# Reading a minibinder interface, swap by swap

The starting design is an 86-residue helical minibinder that lies against a largely helical patch of a bacterial YaaC-like protein. All binding effects described here are inferred from computed structures and have not been tested in the lab.

The target sequence: MTEPVKIAGREVKPHKATTSPQLGTRTVLTNSHWEYVSLWLKRQGKSDALFFWQQAHTFASAANGLPVESAPLLLYYSFMNATKALLVAKGIAFAEHHGVRAHNMRGATSKITLSNEGVRILNHGVAPALSSYLGEPETANIHSLEQLLFNLPCVHRTFCLTYTRQEDMFLPLTDCRLIFDDATSQAYLAARLSEDFASTKYVRRLPALLVRDLAAVDTRAIRSRASFNLASPSLDRQPASIAQASAFLSSLRLDLQYLAGSQTLWYAKAVVPGPARLARSPLTCTLLAMHRLSEICRYRPMQLAAFLAGQKNWLLTEFIRMSPIQFIDEMAAELTGQQFMMPNVRPAT

The starting binder: MKISKENFNKAIQSVYNSKDGSQNLLTALAIFHALVNDDDDEEEIEIDDELKQLIINFFVKLGGKSEEEAKELVKEMEEVLEKYAN

Predicted structure:
């Protein structure tokens, strides 16, 4: 009575692009997101976006010449230019400001910490235009570095090893796919919680858009609370059905986030007590966090170096090293509507 | 000297695209750009001795260069930027 929704013979799964996913296209295998997207922008005739994308690539390349304590100075400009490329490519107007500024939360101490260094996202500029493009309903505009890092899948394991009393924010999922129910002509997202995260403790903290699938045999099974009308399990040559599936998947993306790699890893973003959970995508949180680190590099470079030598250095080091890879994978998907994978060493066949 | 933001970006691109381009020079130009482009309202950048000394200090303290290496990089940066100043 239920079967996977398919397009071009492949199961429809959560898509890396949040706003304009191109369902049914094959995963792009590339040695360079930078080169592929540059060619793609050329083919689309988007020369202004291409200029910003190439600037972003140049700053990323330049950052390779810096040690980790200095790299944020250049990585922020890479991320900002990539964000401008996205906004221009989508025809989104924005004020020619960063749209974010440092927000000092230090009180009486001069020592920097993850909890006392923060940012304010403004009403106009690049950062708020990105937030608006991503449909973020977040109402708070001041965030500490600690809070921003907690909301990022790419550093979450390191975060939890650093802050051992903190509940997991990201619950690993397997077998994410759209399921068609023939009896109701409805489709919904189905997934399974990873075995270590399937207990009642974690199920209680599922975001409101996700619930346990009580009809499934597997006790780890979860599904979207909502469904959408679908006349057939095949999306082939059904543009209205493709648009509905795309919009449905897009509606879940603040609660479903991914890690790029040899395989894409999907996570449910759990509810946690208090204000620590942000209704922001990883793109925005990364841009804001890197802005603050860039400003520390610029104005207080010796204090950043001392901070990185301290107890929290492995979390910040991981963020600085991993976030460019994740940010560019997400930006490439948003720009093109396609999904990317870099070839890796494969197991012997 | 004075240089427009547009021409500064062209200078960075010329080093990045050069087959003989130096990673150190590319990184130095990008740092220079980042340190001077704090004010979004400015269309031109003025490069004076105070700014050059700031760049030298950054390379010595955080960029892993001797003072002599940093001074040589700043001189190379000026030579590249001079080509685009007009």
């Amino acid at each position: 009575m239920t079967e996977p929704v398919k397009i071009a013979g492949r199961e429809v799964k959560p898509h890396k692009a949040t706003t304009s996913p191109q369902l049914g296209t094959r995963t792009v295998l590339t040695n360079s997101h930078w080169e592929y997207v540059s060619l793609w922008l050329k083919r689309q005739g988007k020369s202004d976006a291409l200029f910003f994308w190439q600037q972003a690539h140049t700053f990323a390349s330049a950052a390779n010449g810096l040690p980790v304590e200095s790299a944020p100075l250049l990585l922020y400009y890479s991320f900002m230019n990539a964000t401008k490329a996205l906004l221009v490519a989508k025809g989104i107007a924005f004020a020619e400001h960063h749209g974010v500024r440092a927000h000092n939360m230090r009180g009486a101490t001069s020592k920097i910490t993850l909890s006392n260094e923060g940012v304010r996202i403004l009403n106009h500029g690049v950062a708020p235009a990105l937030s608006s493009y991503l449909g973020e309903p977040e109402t708070a505009n001041i965030h500490s570095l600690e809070q921003l890092l907690f909301n990022l899948p790419c550093v979450h394991r390191t975060f939890c090893l650093t802050y051992t009393r903190q509940e997991d924010m990201f619950l690993p999922l397997t077998d994410c796919r759209l399921i068609f129910d023939d009896a109701t002509s409805q489709a919904y997202l189905a997934a399974r919680l990873s075995e270590d995260f399937a207990s009642t403790k974690y199920v209680r903290r599922l975001p409101a858009l996700l619930v346990r699938d009580l009809a499934a045999v597997d006790t780890r099974a979860i599904r979207s609370r909502a469904s959408f009308n679908l006349a057939s399990p095949s999306l082939d040559r059904q543009p209205a059905s493709i648009a509905q599936a795309s919009a449905f998947l897009s509606s879940l993306r603040l609660d479903l986030q991914y890690l790029a790699g040899s395989q894409t890893l999907w996570y449910a973003k759990a509810v946690v007590p208090g204000p620590a959970r942000l209704a922001r995508s990883p793109l925005t949180c990364t841009l804001l966090a890197m802005h603050r680190l860039s400003e520390i590099c610029r104005y207080r470079p010796m204090q950043l170096a001392a901070f990185l030598a301290g107890q929290k250095n492995w979390l910040l080091t991981e963020f600085i090293r991993m976030s460019p890879i994740q940010f560019i994978d997400e930006m490439a998907a948003e720009l093109t509507g396609q999904q990317f994978m870099m070839p890796n060493v494969r197991p012997a066949t | 000297m004075k240089i427009s933001k547009e021409n500064f970006n062209k200078a960075i691109q010329s080093v990045y695209n050069s087959k003989d381009g130096s990673q150190n020079l590319l990184t130095a130009l990008a740092i220079f750009h980042a340190l001077v482009n704090d004010d979004d309202d400015e269309e031109e950048i003025e490069i004076d001795d105070e700014l050059k000394q700031l760049i030298i200090n950054f390379f010595v303290k955080l960029g892993g260069k001797s003072e002599e290496e940093a001074k040589e990089l700043v001189k190379e940066m000026e030579e590249v930027l001079e080509k685009y100043a007009n």

The binder's first helix makes hydrogen bonds with target Q55, H57 and T58. Its second helix runs past target S61 and A62 onto a hydrophobic surface formed by F59, L66, L73, L74 and Y77. The following loop reaches target R298, and the third helix touches target L73 and P301.

Each round makes swaps in the best binder so far, called the template, and is compared with it.

## 1. What does isoleucine do at position 27?

T27I replaces a second-helix threonine that hydrogen-bonds to the backbone of target A62 and rests against G65 and L66. Predicted binding is about the same, so the template stays. The isoleucine touches all three target residues but cannot make the hydrogen bond. Nonpolar contact may roughly offset that loss.

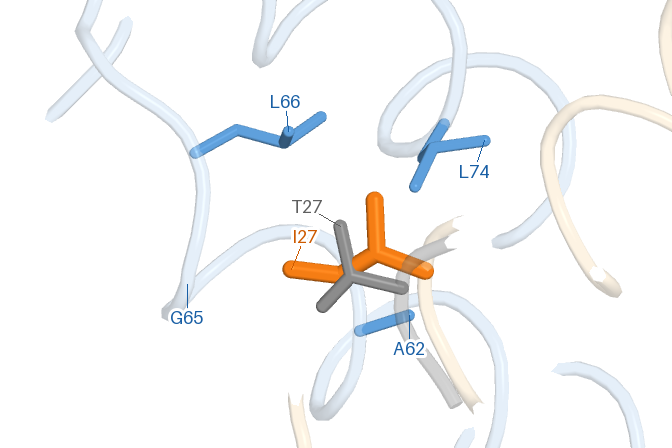
Binder swap T27I beside target A62, G65, L66 and L74, with the old side chain gray, the new one orange and the target's residues blue. Dashes in these pictures mark polar contacts in a single prediction; the description keeps to bonds found in a majority of the models.

## 2. How do I12V, Q13F and L35A fare together?

In the binder's first helix, I12 grazes target T58, and Q13 hydrogen-bonds to target Q55 and T58. In the second, L35 bonds through its backbone to target R298. The variant ranks far worse and is dropped. It has no reliably modeled position on the target. Putting phenylalanine where glutamine made polar contacts is a plausible cause, but the three swaps cannot be separated.

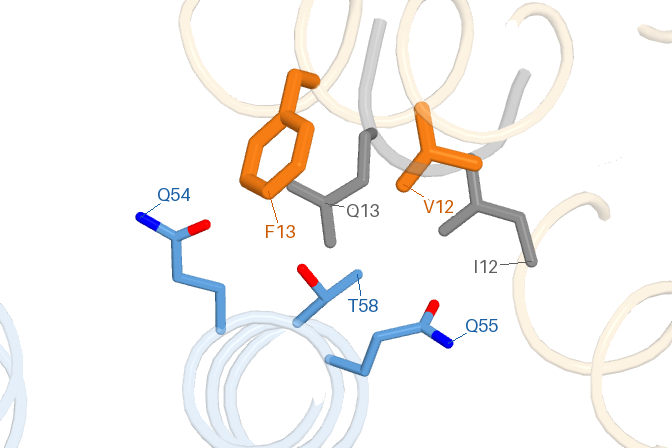
Binder swaps Q13F and I12V near target Q54, Q55 and T58.

## 3. What comes of Y16H, N37K and G63V?

Binder Y16 lies against target H57, T58 and S61, hydrogen-bonding to H57. The loop residue N37 has a backbone hydrogen bond to target Y77, while G63, in the third helix, makes no consistent contact. This combination is predicted to bind better, and all three swaps enter the template.

H16 keeps the tyrosine's neighbors but bonds to target T58 and S61 instead. K37 has no lasting contact, and V63 just brushes target G65 and L66. Histidine's compact polar ring may suit the two hydroxyl groups, though no single swap can take the credit.

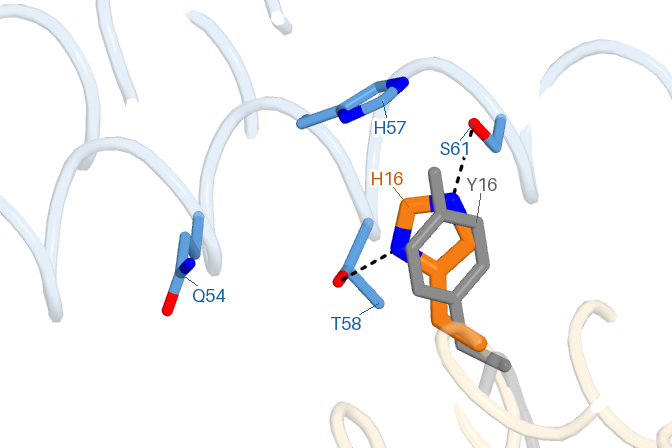
Binder swap Y16H with target Q54, H57, T58 and S61.

## 4. Does side-chain length matter at position 13?

Q13N shortens a first-helix glutamine that now hydrogen-bonds to target Q55, while keeping its amide group. The swap is predicted to impair binding and is not kept. Asparagine bonds to both Q55 and T58 on the target, so the contacts do not explain the decline.

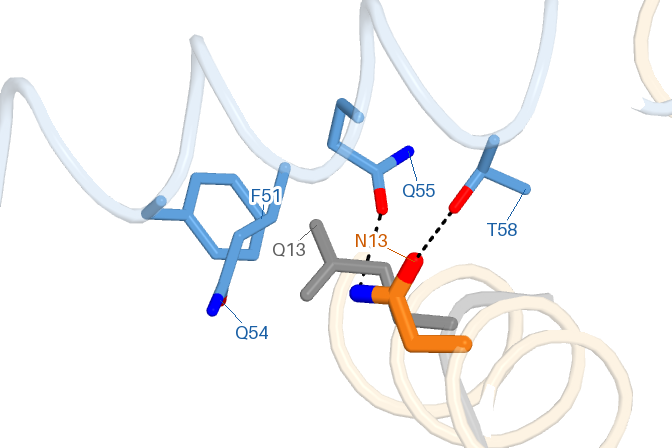
Binder swap Q13N among target F51, Q54, Q55 and T58.

## 5. What happens with leucine at position 30?

A30L enlarges a second-helix alanine that sits against target F59 and L74. The design ranks far worse, and alanine stays. No dependable binding arrangement emerges. Leucine matches the hydrophobic surroundings chemically, but there is probably no room for it where the helix passes so close to the target.

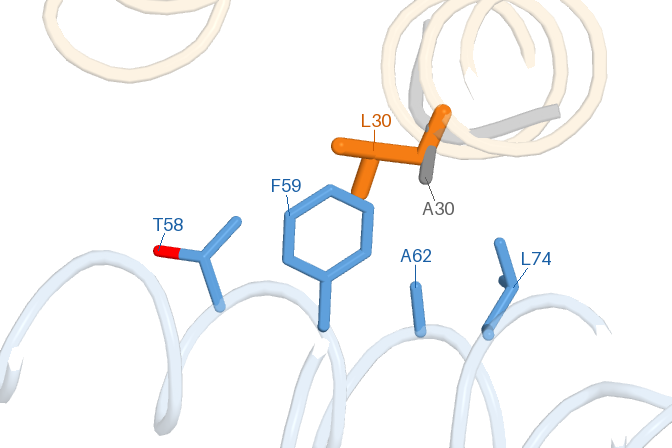
Binder swap A30L with target T58, F59, A62 and L74.

## 6. How do H16Y, H33F and L62Q add up?

Binder H16 touches target H57 and hydrogen-bonds to T58 and S61. H33, in the second helix, leans on target F59, and L62, in the third, meets target P301. Together the swaps rank about level with the template, which is retained.

The restored tyrosine bonds to target H57 and S61, F33 touches target Y77 as well as F59, and Q62 still meets P301. The swaps could each be neutral, or their effects could cancel.

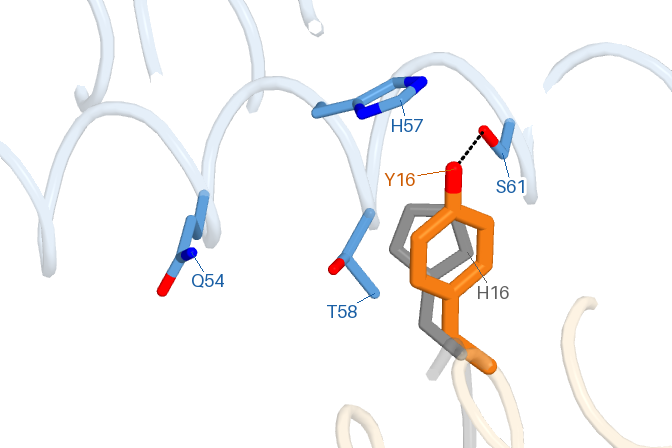
Binder swap H16Y beside target Q54, H57, T58 and S61.

## 7. What does methionine do at position 12?

I12M changes a first-helix isoleucine that now rests on target T58. The variant is predicted to bind more tightly and becomes the template. Methionine keeps T58 and extends to target F59, while binder I31 regains a contact with target L73 that disappeared in round 3. A longer, flexible chain probably reaches an aromatic surface that branched isoleucine cannot.

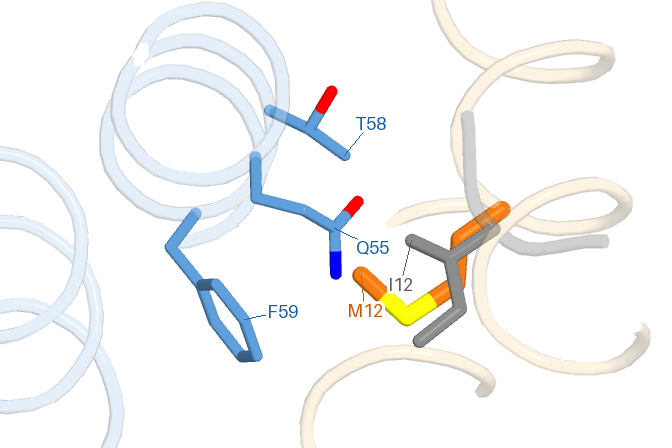
Binder swap I12M near target Q55, T58 and F59.

## 8. How does H33F behave alone?

This time H33F is the only swap, replacing the histidine that lies against target F59. It is predicted to improve binding and is carried forward. The phenylalanine contacts both F59 and Y77 on the target, although binder M12 slips off target T58. A nonpolar ring likely suits these aromatic neighbors better than polar histidine. The other swaps in round 6 may have masked this benefit, though the template was also different then.

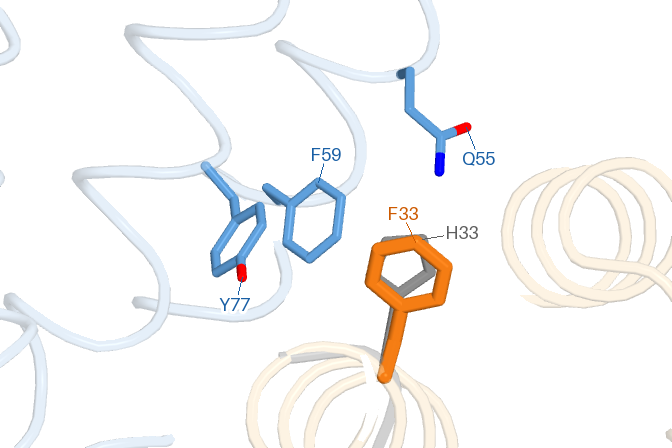
Binder swap H33F with target Q55, F59 and Y77.

## 9. What is the effect of T27I, D40P and L62M?

Binder T27 still bonds to the backbone of target A62 and touches G65 and L66. D40, in the loop, skims target H97 and H98, and L62 rests on target P301. The trio ranks worse, leaving the template unchanged.

P40 settles against target H97, and M62 spreads across target E69, S70 and P301. However, I27 gives up the hydrogen bond, binder Q23 loses target G65, and binder I31 loses target L73. These second-helix losses may outweigh the new contacts, but the responsible swap is uncertain.

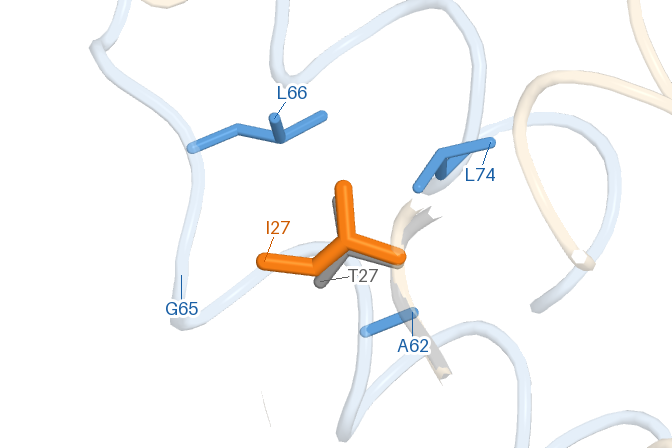
Binder swap T27I alongside target A62, G65, L66 and L74.

## 10. What if position 12 returns to isoleucine?

M12I removes the binder methionine that touches target F59, now with F33 in place. The result is predicted to bind more weakly, so methionine stays. Isoleucine only grazes target T58. Binder I31 also loses target L73, and binder F33 loses target Y77. This mirrors round 7 and suggests that methionine helps seat the second helix as well as making its own contact.

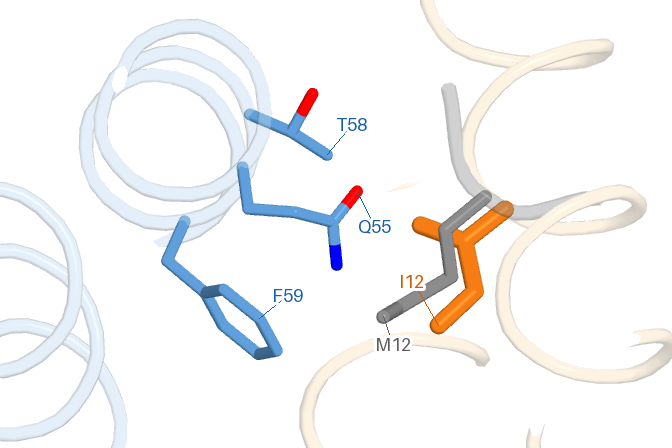
Binder swap M12I near target Q55, T58 and F59.

## 11. How does proline fare at position 34?

A34P changes a second-helix alanine that nestles against target L73 and Y77 and has a backbone hydrogen bond to target R298. The variant ranks far worse and is discarded. Its placement on the target cannot be modeled with confidence. Proline lacks a backbone NH and tends to bend helices, so it probably distorts this closely fitted stretch.

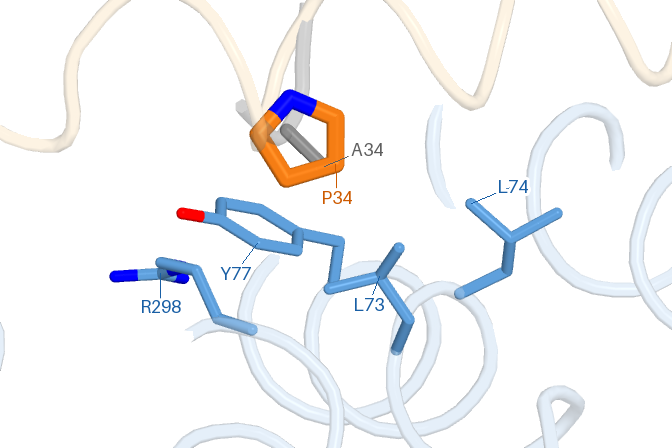
Binder swap A34P with target L73, L74, Y77 and R298.

## 12. What does a positive charge do at position 23?

Q23K puts lysine in place of a second-helix glutamine that hydrogen-bonds to the backbone of target S61 and touches G65. This design is predicted to bind worse, and glutamine is retained. Lysine lies against target N64 without making that bond, and binder T27 loses target G65. The neutral amide seems better suited to holding this end of the helix against the target's backbone.

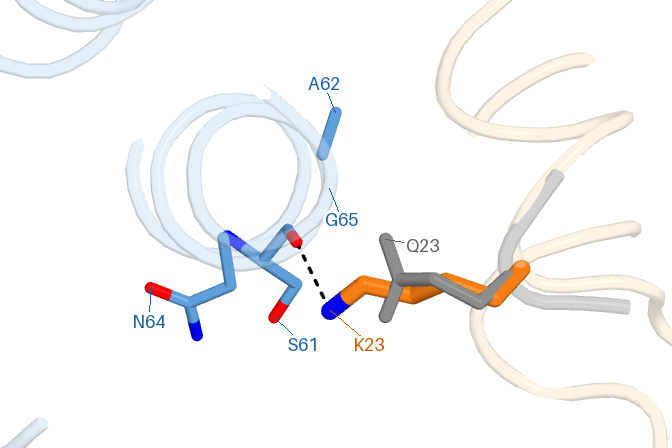
Binder swap Q23K beside target S61, A62, N64 and G65.

## 13. How does tyrosine fare at position 26?

L26Y replaces a second-helix leucine that covers target S61 and A62. The swap ranks far worse and is left behind. There is no trustworthy model of the complex to inspect. A long, rigid ring with a polar tip may be unable to fit the space that leucine fills.

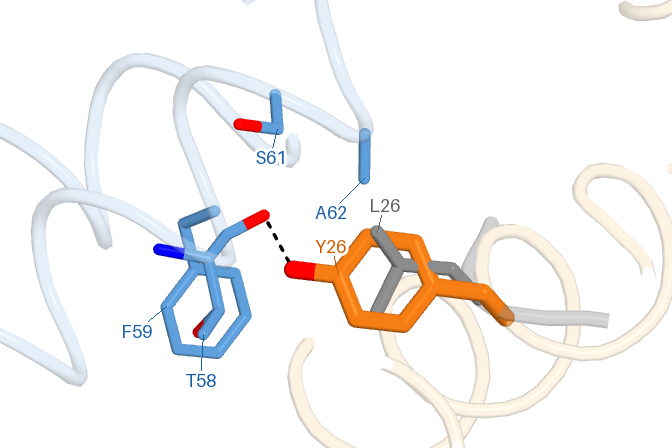
Binder swap L26Y with target T58, F59, S61 and A62.

## 14. What does T27I do alone in the current template?

The swap again removes the binder threonine that bonds to the backbone of target A62 and contacts G65 and L66. Here it is predicted to impair binding, so threonine stays. Isoleucine touches the same target residues without the bond. As in round 9, binder Q23 loses target G65 and binder I31 loses target L73.

Since the swap was neutral in round 1, its cost appears to depend on the surrounding design. The hydrogen bond may matter more as the helix now sits.

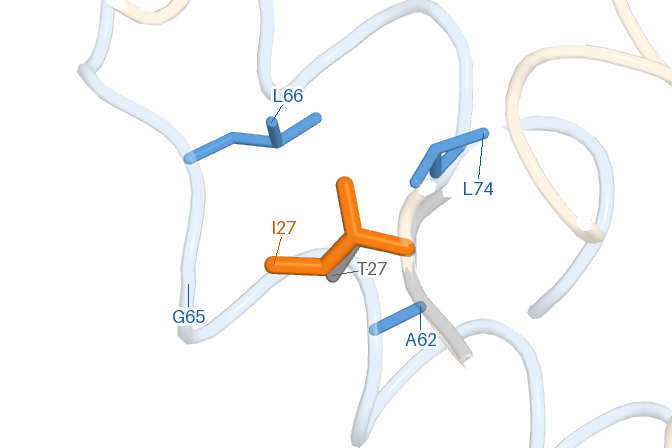
Binder swap T27I near target A62, G65, L66 and L74.

## 15. What happens with glycine at position 30?

A30G removes the binder methyl group that presses against target F59 and L74. The variant is predicted to bind better and becomes the template. Glycine makes only glancing contact with those residues. Binder M12 regains target T58, while binder I31 loses target L74.

Glycine usually destabilizes helices, and the contacts alone do not account for the gain. Taken with the leucine result, it suggests that space here is tight enough for even a methyl group to get in the way.

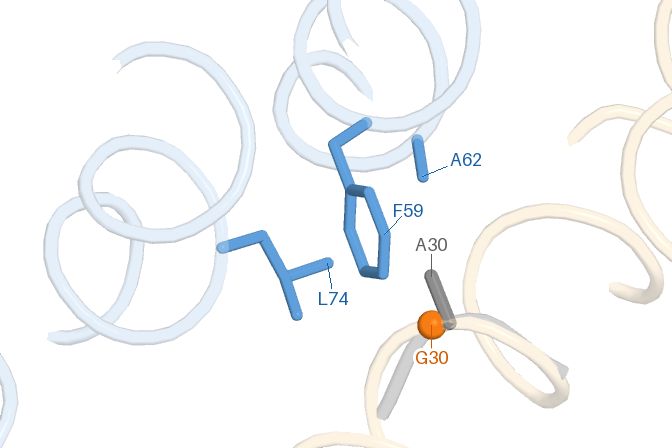
Binder swap A30G with target F59, A62 and L74.

## What does this target want from a binder?

The best design is the one from round 15, carrying I12M, Y16H, A30G, H33F, N37K and G63V. It ranks far better than the start, and its interface is predicted with confidence.

Its sequence: MKISKENFNKAMQSVHNSKDGSQNLLTALGIFFALVKDDDDEEEIEIDDELKQLIINFFVKLVGKSEEEAKELVKEMEEVLEKYAN

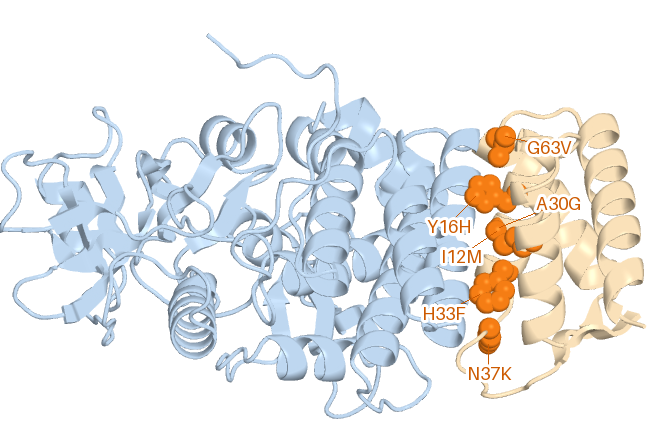
The whole final complex, with the target pale blue, the binder pale orange and side chains that differ from the start as orange spheres.

Along the first helix, the predictions favor polar groups facing the target's polar residues. Binder N9 and Q13 hydrogen-bond to target Q55, with glutamine preferred over asparagine at 13. Binder H16 bonds to target T58 and S61, although its advantage over tyrosine was never isolated.

Around target F59, they favor nonpolar side chains of the right size: a long, flexible methionine at binder position 12, phenylalanine at 33 reaching target Y77, and as little bulk as possible at 30. Binder I31, A34 and F58 extend this hydrophobic contact to target L73.

Against the backbone of target S61 and A62, the predictions favor neutral hydrogen-bond donors, Q23 and T27, with leucine between them at binder position 26. They disfavor lysine at 23 and, in the later template, isoleucine at 27. The strongest warnings from single swaps are against extra bulk at 26 or 30 and proline at 34, all on the second helix where it runs close to the target.